# Reading a Nanobody Interface on a VRR-NUC Domain Protein

## The starting design and how it sits

The target is a VRR-NUC domain-containing protein from the Parcubacteria group. The binder is a nanobody, a single antibody domain that usually grips its target with three loops, CDR1, CDR2 and CDR3. Residues in both chains are numbered sequentially from the first one shown.

Target sequence: MEKDYGWSRGEESEEKVCQVLEELKTEGKIKNFGRNLKFYQEDLSGRDVLITTNNDKVIWLQIKSSLNPIEKEKYRRKGIHYLGGVREKTPEEIKKEILGFLATEKQKN

Starting binder sequence: QVQLVESGGGLVQPGGSLRLSCAASRSLSDFAAMGWYRQAPGKERESVASHVKDGTPKYADSVKGRFTISRDNAKNTVYLQMNSLKPEDTAVYYCTTLDLNTFFLSWGQGTQVTVSS

Structure prediction before any mutation:
């Protein structure tokens, strides 16, 4: 049924990240996360995942299999957290990066 | 669950203006994104304008410079200001919201906009 969500190239990297997010949710480090296909991609372009923090802040996350420094800066300017090079990263490396994003958003209050 | 009630549609001449309103039954702070979609007869529903919580509004190319999405948090209302209307803007316009916690996408019942002489 998960393959029925219209997943395409890059889906393996997104699934890898979502497994880490599920762990973080179970550990109580985030409130929820979603990659709901109910939002049209054009409206949320560059926002593969939504993370809701425990204080109801939003982290918009862009996930890429490979690393592209030019794209990373582009998304930073839009207020989107960029998680690139996922194909070559371990779950622990991904978790560390996401925890870093959470710390940054907590400080923005 | 959220109720979304659109209003402000109607018949307008080309070059005219309309302001659509979308009253939500909950605080707008409950949404990660808000937007407007439209569907013309015989066509697929398309995004017109959206506004994500962290960012700036985004518009379809066909409406850039003519349409403006905005909000009034005190009234729990999202607006779409439509200027320089063209016959191709004729459609049913839908307000949408993305719930911050459940990620459920809610739709209003729609309001008809007709641009014709």
């Amino acid at each position: 049924m998960e393959k029925d969500y219209g997943w395409s190239r890059g889906e393996e990297s997104e699934e890898k990240v979502c497994q880490v997010l599920e762990e973080l949710k179970t550990e109580g480090k985030i409130k929820n996360f979603g990659r709901n296909l109910k939002f049209y991609q054009e409206d949320l372009s560059g926002r593969d995942v939504l993370i809701t923090t425990n204080n109801d802040k939003v982290i918009w996350l862009q996930i890429k299999s490979s690393l592209n420094p030019i794209e990373k800066e582009k998304y930073r300017r839009k207020g989107i957290h960029y998680l690139g090079g996922v194909r070559e990263k371990t779950p622990e490396e991904i978790k560390k990066e996401i925890l870093g994003f959470l710390a940054t958003e907590k400080q923005k209050n | 669950q959220v109720q979304l009630v659109e209003s402000g549609g109607g018949l307008v001449q080309p070059g005219g203006s309309l302001r659509l309103s979308c009253a939500a039954s909950r605080s707008l702070s409950d949404f990660a994104a808000m937007g407007w979609y439209r569907q013309a007869p015989g066509k697929e529903r398309e995004s017109v304008a959206s506004h994500v919580k962290d960012g700036t509004p985004k518009y379809a190319d066909s409406v850039k410079g003519r349409f403006t999405i905005s909000r009034d948090n005190a009234k729990n209302t999202v607006y779409l200001q439509m200027n320089s209307l063209k016959p191709e803007d004729t459609a049913v316009y839908y307000c949408t919201t993305l719930d911050l916690n459940t990620f459920f996408l809610s739709w209003g019942q729609g309001t008809q906009v007709t641009v014709s002489s």

Every structure and every binding outcome below is computed; none has been measured in a laboratory.

The modelled nanobody sits on strands and loops of the target. From CDR3, binder Phe103 lies against target Asn32, Phe33, Gly34 and Leu50, while binder Leu98 and Leu105 cover target Phe39. Binder Leu100 rests on target Thr52, Asp56 and Val58, and its own backbone hydrogen-bonds to Thr52. From CDR2, binder Lys53 touches target Val58 and binder Lys58 reaches target Glu42. From CDR1, binder Ala32 meets target Trp60.

Each candidate below is judged against the current lead, the best design up to that point.

## The end of CDR2 and the middle of CDR3

True or false: substituting binder Lys58 to Arg, in CDR2, is expected to cost the binder some of its binding to the target.

False; predicted binding improves, and this candidate becomes the current lead. Lys58 hydrogen-bonds through its side chain to the backbone of target Glu42 and lies against that residue. Arg58 keeps both interactions and adds contact with target Asp43, though binder Leu100 loses its contact with target Val58. Arginine probably suits the spot because it is a larger positive side chain beside two acidic residues.

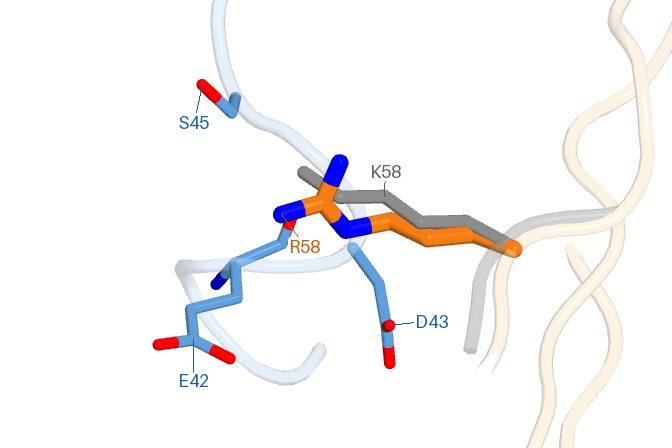
Binder Lys58 to Arg, with the old side chain in gray, the new one in orange, and target Glu42, Asp43 and Ser45 in blue. Here and below, any dashes link polar atoms that lie close in one sampled model; the discussion ignores those that don't recur across predictions.

Determine whether the Phe103 to Met variant, in CDR3, is predicted to retain, exceed or fall short of the binding of the current lead.

It falls far short, and the lead stays. Phe103 packs against target Asn32, Phe33, Gly34, Leu37 and Leu50. With Met103 the model finds no pose it can trust, so there are no new contacts to compare. Losing the aromatic ring may be what hurts in this version of the binder.

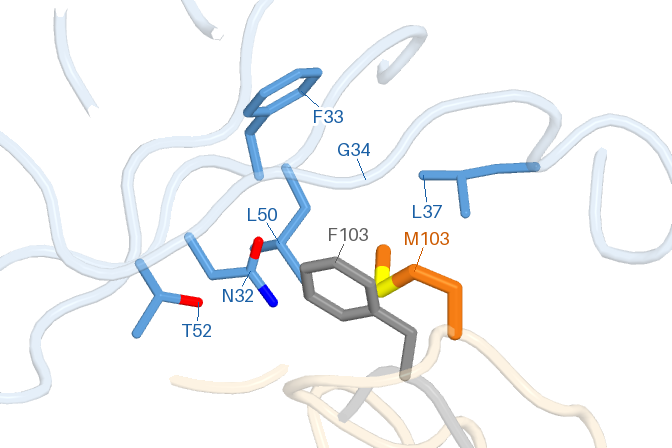
Binder Phe103 to Met, shown with target Asn32, Phe33, Gly34, Leu37, Leu50 and Thr52.

What consequence is Phe103 to Ile, at the same position, predicted to have for binding?

Binding becomes weaker, and the substitution is dropped. Ile103 still meets target Phe33, Gly34 and Leu50 but no longer Asn32 or Leu37, plausibly because it is smaller than phenylalanine. Elsewhere, the side chain of binder Tyr37 gains a hydrogen bond to the backbone of target Phe39. Against that, binder Ser47 loses contact with target Tyr40, Ser50 loses Phe39, and the backbone of Lys53 loses its hydrogen bond to Trp60.

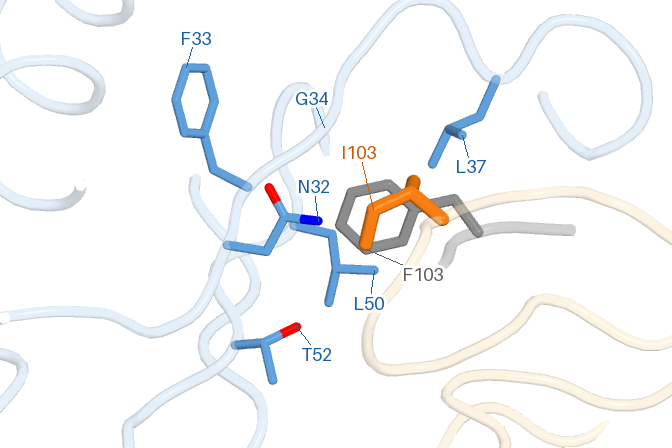
Binder Phe103 to Ile, shown with target Asn32, Phe33, Gly34, Leu37, Leu50 and Thr52.

## From CDR3 back to CDR2 and CDR1

Rate a four-part candidate, with Gly35 to Phe in CDR1, Lys53 to Asp in CDR2, and Leu98 to Ile and Leu105 to Trp in CDR3: is it predicted to help, hurt or be neutral?

It hurts, so none of the four is kept. In the lead, binder Gly35 only grazes target Phe39. Lys53 packs on target Val58 and hydrogen-bonds through its own backbone to Trp60. Leu98 covers target Leu37 and Phe39, and Leu105 covers Lys38 and Phe39. The variant's pose is too uncertain to show what replaces these contacts, and nothing here separates the four effects.

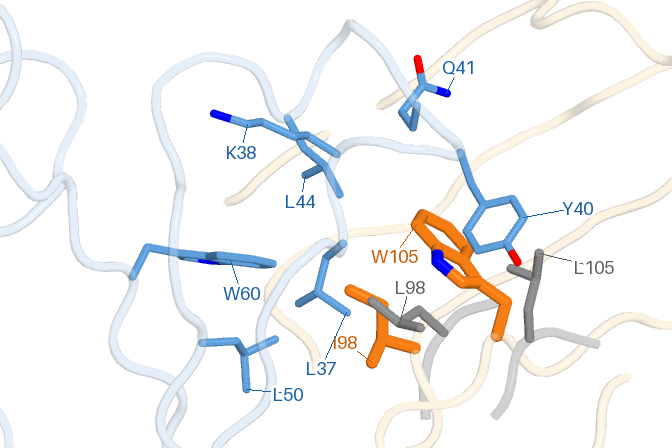
Binder Leu105 to Trp and Leu98 to Ile, shown with target Leu37, Lys38, Tyr40, Gln41, Leu44, Leu50 and Trp60.

Does Lys53 to Phe, in CDR2, weaken predicted binding?

Yes, by a large margin, and the lead is unchanged. Lys53 contributes its packing on target Val58 and its backbone hydrogen bond to Trp60; no reliable pose shows whether Phe53 preserves either. One possible reason is that a rigid, uncharged ring fits poorly where a flexible, charged chain had been.

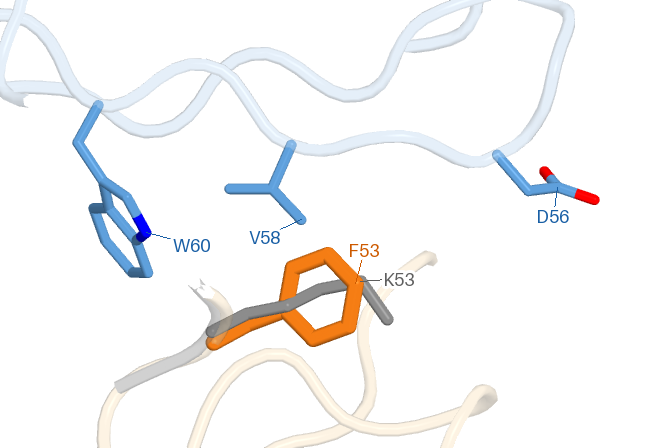
Binder Lys53 to Phe, shown with target Asp56, Val58 and Trp60.

True or false: Ala32 to Leu, in CDR1, is predicted to cost the binder some of its binding.

True, binding is lost, and alanine stays. Ala32 packs on target Trp60, whereas Leu32 turns up against target Leu50 and Val58. The neighbors rearrange too. Binder Ala33 trades target Phe39 for Tyr40, Ser50 gains contact with Tyr40, and the backbone of Gly35 gains a hydrogen bond to Tyr40, but binder Tyr37 and Ser47 both lose their contact with that tyrosine. The larger side chain may be disturbing an arrangement that suited a small one.

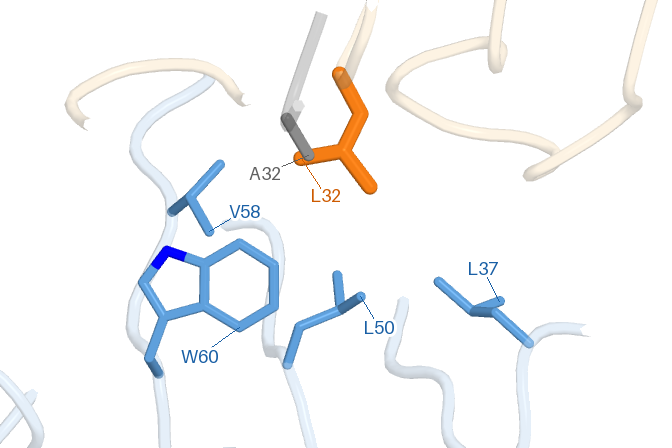
Binder Ala32 to Leu, shown with target Leu37, Leu50, Val58 and Trp60.

Determine whether Lys53 to Trp, in CDR2, is predicted to retain, exceed or fall short of the current lead's binding.

It falls far short, and Lys53 remains. The contacts at stake are again the packing on target Val58 and the backbone hydrogen bond to Trp60. The variant yields no dependable pose, so its contacts cannot explain the loss. Tryptophan, like the phenylalanine tried here, is bulky, aromatic and uncharged, which may be the problem.

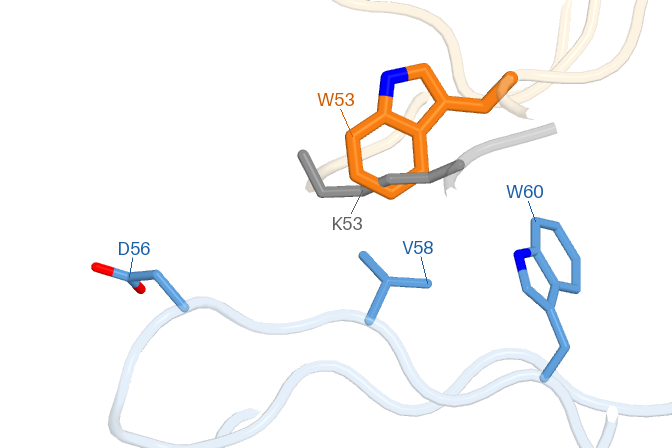
Binder Lys53 to Trp, shown with target Asp56, Val58 and Trp60.

## Along CDR3

What consequence is Leu100 to Phe predicted to have for binding?

Binding becomes much weaker, and the candidate is set aside. Leu100 packs on target Thr52 and Asp56, and its backbone hydrogen-bonds to Thr52. The model cannot place the Phe100 version with confidence. Phenylalanine is larger than leucine, so it may simply be too big for this spot.

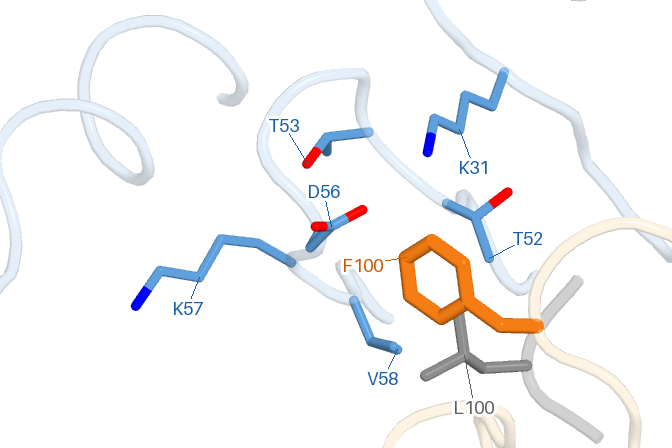
Binder Leu100 to Phe, shown with target Lys31, Thr52, Thr53, Asp56, Lys57 and Val58.

Rate Thr96 to Ala: is it predicted to help, hurt or be neutral?

Neutral; the lead is retained without it. Both Thr96 and Ala96 make only marginal contact with target Phe39, which fits the small effect. Around them, binder Ser47 gains contact with target Glu42 and Trp107 with Tyr40, while the side chain of binder Tyr37 loses a hydrogen bond to the backbone of Tyr40 and Ser50 loses Phe39.

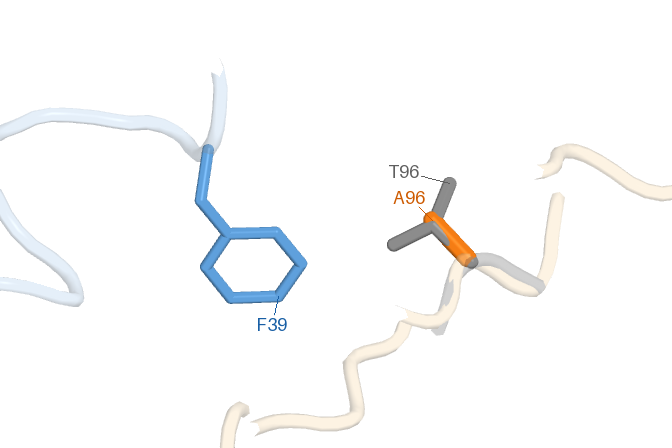
Binder Thr96 to Ala, shown with target Phe39.

Does Phe104 to Gln weaken predicted binding?

No, binding looks about the same, and the lead carries on unaltered. Neither Phe104 nor Gln104 holds a lasting contact with the target. A residue that sits away from the interface can probably change from aromatic to polar with little effect on binding.

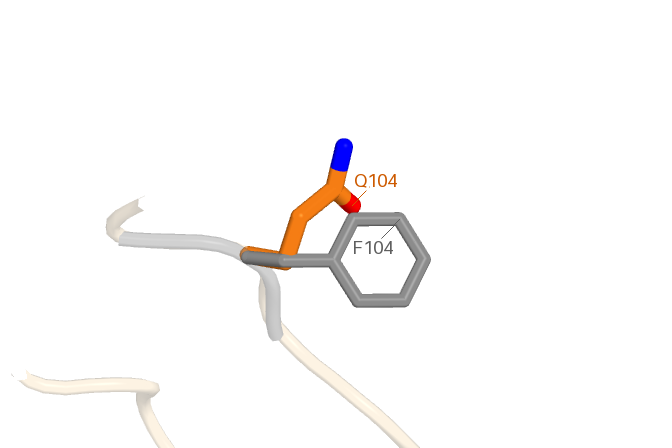
Binder Phe104 to Gln, with no target residue close enough to be drawn.

True or false: Asn101 to Asp is predicted to cost the binder some of its binding.

True, binding is lost, and asparagine stays. Both residues hydrogen-bond through their own backbone to target Asn32. Asp101 also packs on target Lys31 and forms a salt bridge with it, yet its negative charge lies close to target Asp56. Repulsion there may outweigh the new attraction. Binder Ser47 also loses its contact with target Tyr40.

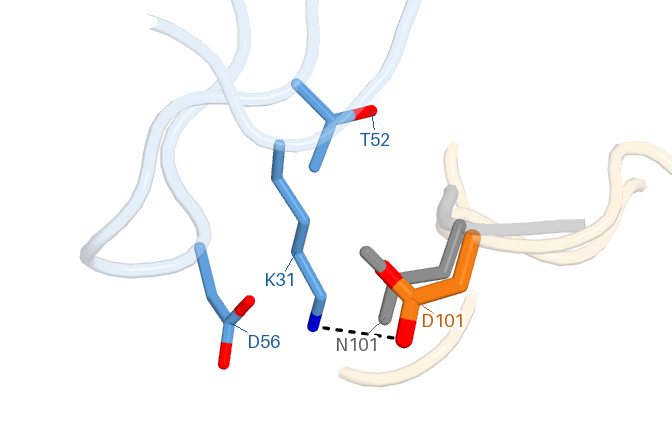
Binder Asn101 to Asp, shown with target Lys31, Thr52 and Asp56.

## The CDR2 tip and its neighbors

Determine whether Gly55 to Phe, in CDR2, is predicted to retain, exceed or fall short of the current lead's binding.

It exceeds it, and becomes the current lead. Gly55 has no steady contact with the target, whereas Phe55 packs on target Val58, Trp60, Gly79 and Ile80. The whole pose shifts as well. Binder Ala33 exchanges target Phe39 for Tyr40, Ser50 gains Tyr40 and Val52 gains Leu50, while Ala32 loses Trp60 and the side chain of Tyr37 loses its hydrogen bond to the backbone of Tyr40. The likeliest benefit is a large aromatic surface where there was no side chain.

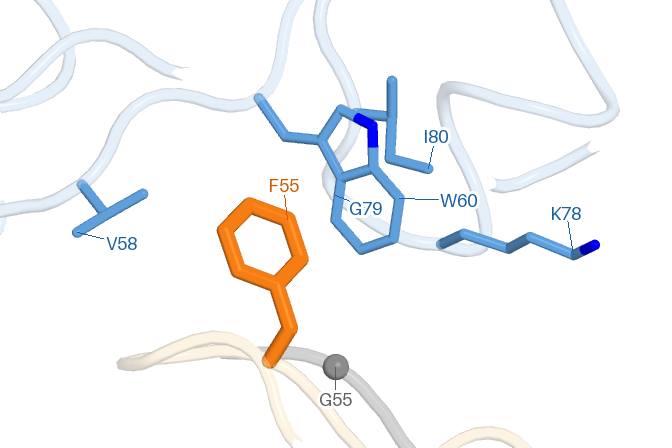
Binder Gly55 to Phe, shown with target Val58, Trp60, Lys78, Gly79 and Ile80.

What consequence is a candidate combining Met34 to Val in CDR1, Asp54 to Gly and Thr56 to Pro in CDR2, and Phe103 to Met in CDR3 predicted to have for binding?

Binding becomes stronger, and all four substitutions enter the current lead. The contacts do not make the reason obvious. Position 34 barely meets the target in either form, and position 56 has no steady contact before or after. Asp54 gives up a side-chain hydrogen bond to the backbone of target Val58. Met103 keeps target Asn32, Phe33 and Gly34 but drops Leu50 and Thr52. The visible gain is at binder Asn101, which now packs on target Lys31 and hydrogen-bonds to it. Met103 alone did badly in an earlier lead, so its effect may depend on its surroundings, and no single change can claim the improvement.

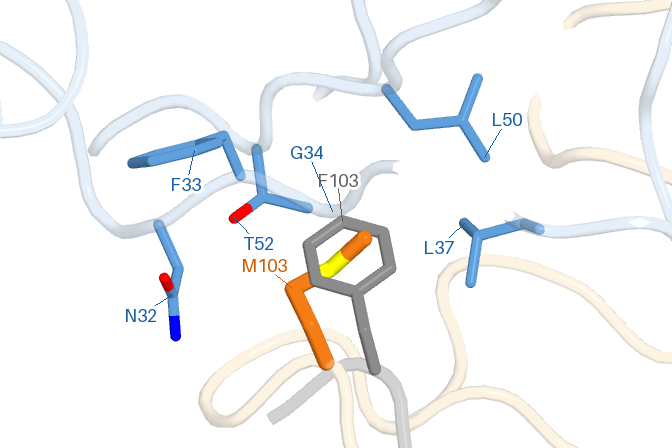
Binder Phe103 to Met, shown with target Asn32, Phe33, Gly34, Leu37, Leu50 and Thr52.

Rate Val52 to Ala, in CDR2: is it predicted to help, hurt or be neutral?

It hurts badly, and valine is kept. Val52 packs on target Tyr40, Leu50 and Trp60; Ala52 keeps only Trp60. Binder Arg58 loses its salt bridge with target Glu42 while gaining contact with Asp43, and Met103 picks up Leu50. The smaller side chain probably leaves too little greasy surface at this position.

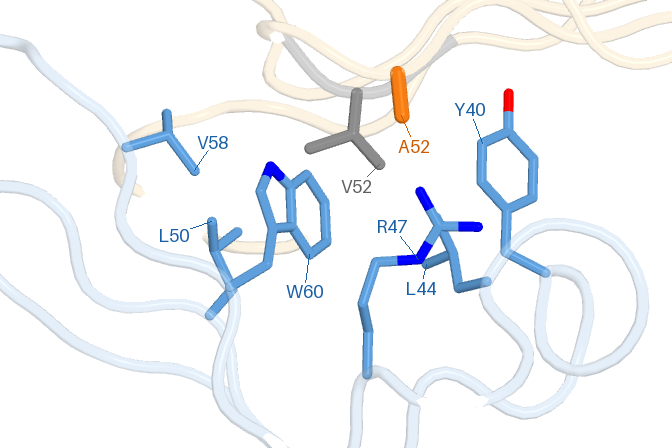
Binder Val52 to Ala, shown with target Tyr40, Leu44, Arg47, Leu50, Val58 and Trp60.

Does Thr102 to Ile, in CDR3, weaken predicted binding?

Yes, severely, and the lead stands. Thr102 hydrogen-bonds to target Asn32 through its backbone, not its side chain, so the known contact does not directly explain the loss. No trustworthy pose emerges for Ile102. Replacing a polar side chain with a bulkier, greasy one may disturb the loop.

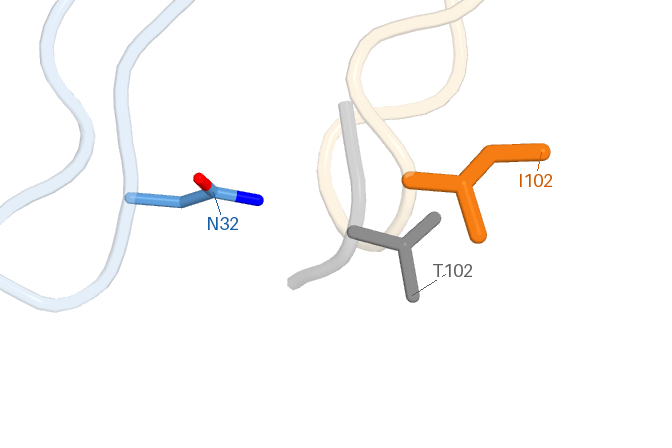
Binder Thr102 to Ile, shown with target Asn32.

True or false: a candidate with Val34 to Met in CDR1, Lys53 to Val and Phe55 to Leu in CDR2, and Leu100 to His in CDR3 is predicted to cost the binder some of its binding.

True, much of it is lost, and none of the four is adopted. Val34 makes only slight contact with target Phe39. The other three matter more in the lead: the side chain of Lys53 hydrogen-bonds to the backbone of target Asp56 and packs on Val58, Phe55 packs on Trp60 and Gly79, and Leu100 packs on Thr52 and Asp56 while its backbone hydrogen-bonds to Thr52. The variant's pose is unreliable, and the blame cannot be divided.

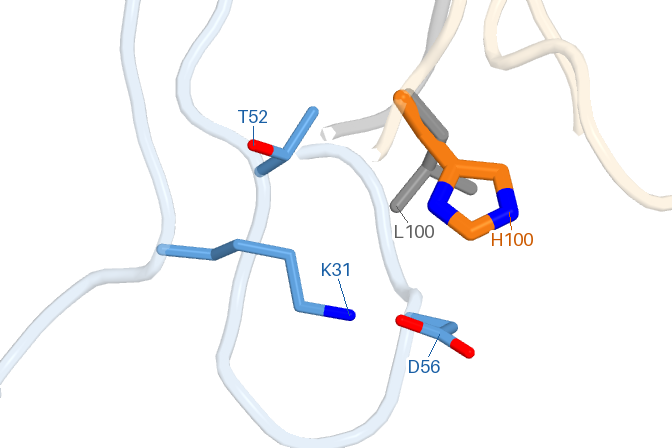
Binder Leu100 to His, with the variant laid onto the earlier design's pose, shown with target Lys31, Thr52 and Asp56.

## Position 55 and both sides of CDR3

Determine whether Phe55 to Lys, in CDR2, is predicted to retain, exceed or fall short of the current lead's binding.

It falls short, and phenylalanine stays. Lys55 still packs on target Trp60 and replaces the packing on Gly79 with a side-chain hydrogen bond to that residue's backbone. Binder Met103 also gains contact with target Leu50. These gains evidently do not compensate, perhaps because lysine lacks an aromatic face to set against the tryptophan.

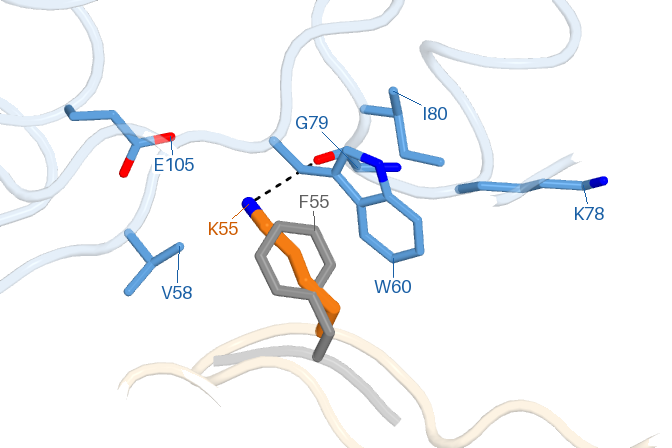
Binder Phe55 to Lys, shown with target Val58, Trp60, Lys78, Gly79, Ile80 and Glu105.

What consequence is Leu98 to Tyr, in CDR3, predicted to have for binding?

Binding becomes much weaker, and the lead is untouched. Leu98 packs on target Leu37 and Tyr40. The model gives no convincing placement for the Tyr98 version. Tyrosine is larger and carries a polar hydroxyl, either of which could be unwelcome among these neighbors.

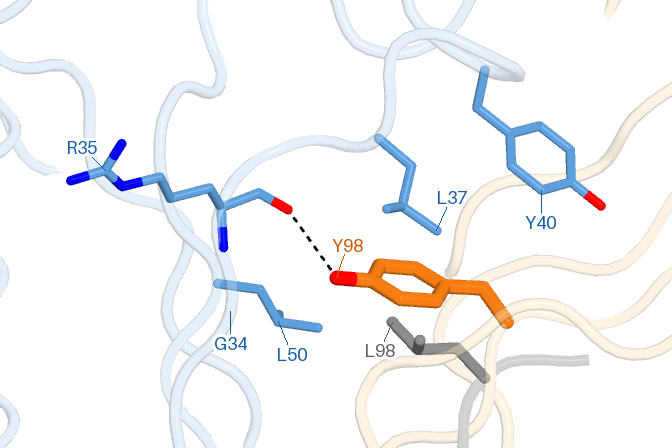
Binder Leu98 to Tyr, shown with target Gly34, Arg35, Leu37, Tyr40 and Leu50.

Rate a candidate joining Val34 to Met in CDR1, Phe55 to Ile in CDR2, and Asn101 to Asp and Phe104 to Ala in CDR3: is it predicted to help, hurt or be neutral?

It hurts, and the lead keeps its own residues. Position 34 still only skims the target, and position 104 still has no steady contact. Ile55 holds target Trp60 but loses Gly79. Asp101 swaps the hydrogen bond to target Lys31 for a salt bridge, again with its charge near Asp56. Binder Met103 gains Leu50, while the side chain of Tyr37 loses its hydrogen bond to the backbone of Phe39. The reduced packing and the nearby like charge may both contribute, but the shares cannot be separated.

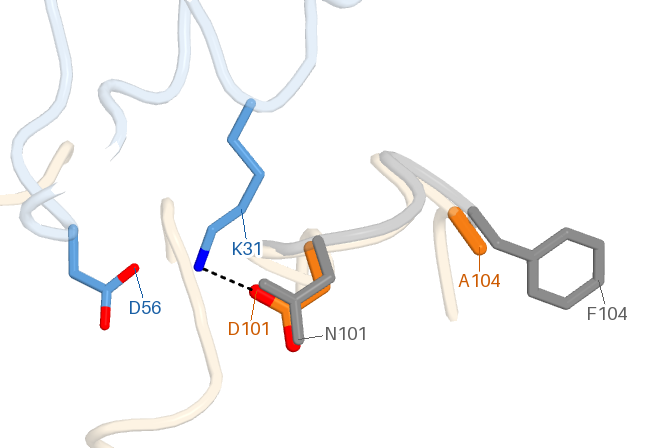
Binder Asn101 to Asp and Phe104 to Ala, shown with target Lys31 and Asp56.

## The finished interface and what this target wants

The overall best is the lead that combined Val34, Gly54, Pro56 and Met103 with the earlier Arg58 and Phe55. Its predicted binding is far better than that of the starting design, and its modelled pose is confident.

Final binder sequence: QVQLVESGGGLVQPGGSLRLSCAASRSLSDFAAVGWYRQAPGKERESVASHVKGFPPRYADSVKGRFTISRDNAKNTVYLQMNSLKPEDTAVYYCTTLDLNTMFLSWGQGTQVTVSS

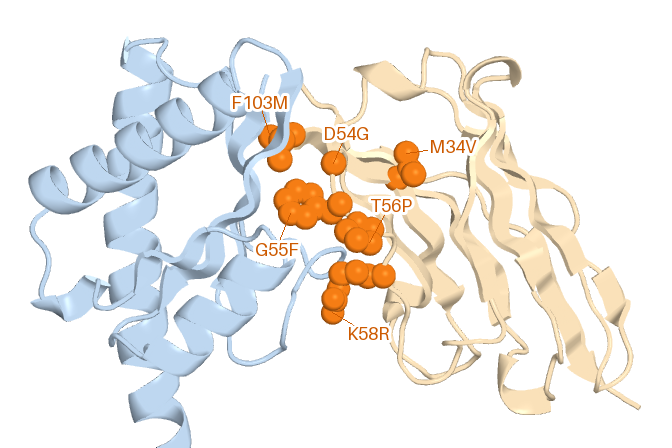
The whole final complex, with the target in pale blue, the binder in pale orange, and the side chains that differ from the start as orange spheres.

The predictions favor a binder that covers the target's greasy and aromatic patches while respecting its charges. In CDR2, position 58 wants a positive side chain beside target Glu42, with arginine preferred to lysine. Position 55 wants a large aromatic against target Trp60: phenylalanine beats glycine and lysine, and the candidates carrying leucine or isoleucine there also did worse, though alongside other changes. Position 52 needs valine's bulk rather than alanine. Position 53 favors lysine over phenylalanine or tryptophan; aspartate and valine appeared only in losing combinations.

In CDR3, leucine is the safe choice at positions 98 and 100, where tyrosine and phenylalanine, respectively, are predicted to be very costly. Position 101 prefers neutral asparagine, since aspartate brings a negative charge near target Asp56. Threonine is favored over isoleucine at 102. Position 103 needs a sizeable greasy side chain, but the choice depends on context: phenylalanine beat methionine and isoleucine in an early lead, while methionine sits in the final design as part of a group. In CDR1, position 32 prefers small alanine to leucine.

Positions 96 and 104 tolerated single changes and offer little leverage. The separate contributions of Val34, Gly54 and Pro56 remain unknown. What to avoid, then, is oversized side chains in the tight spots of CDR3, lost greasy bulk at 52, and negative charge near target Asp56.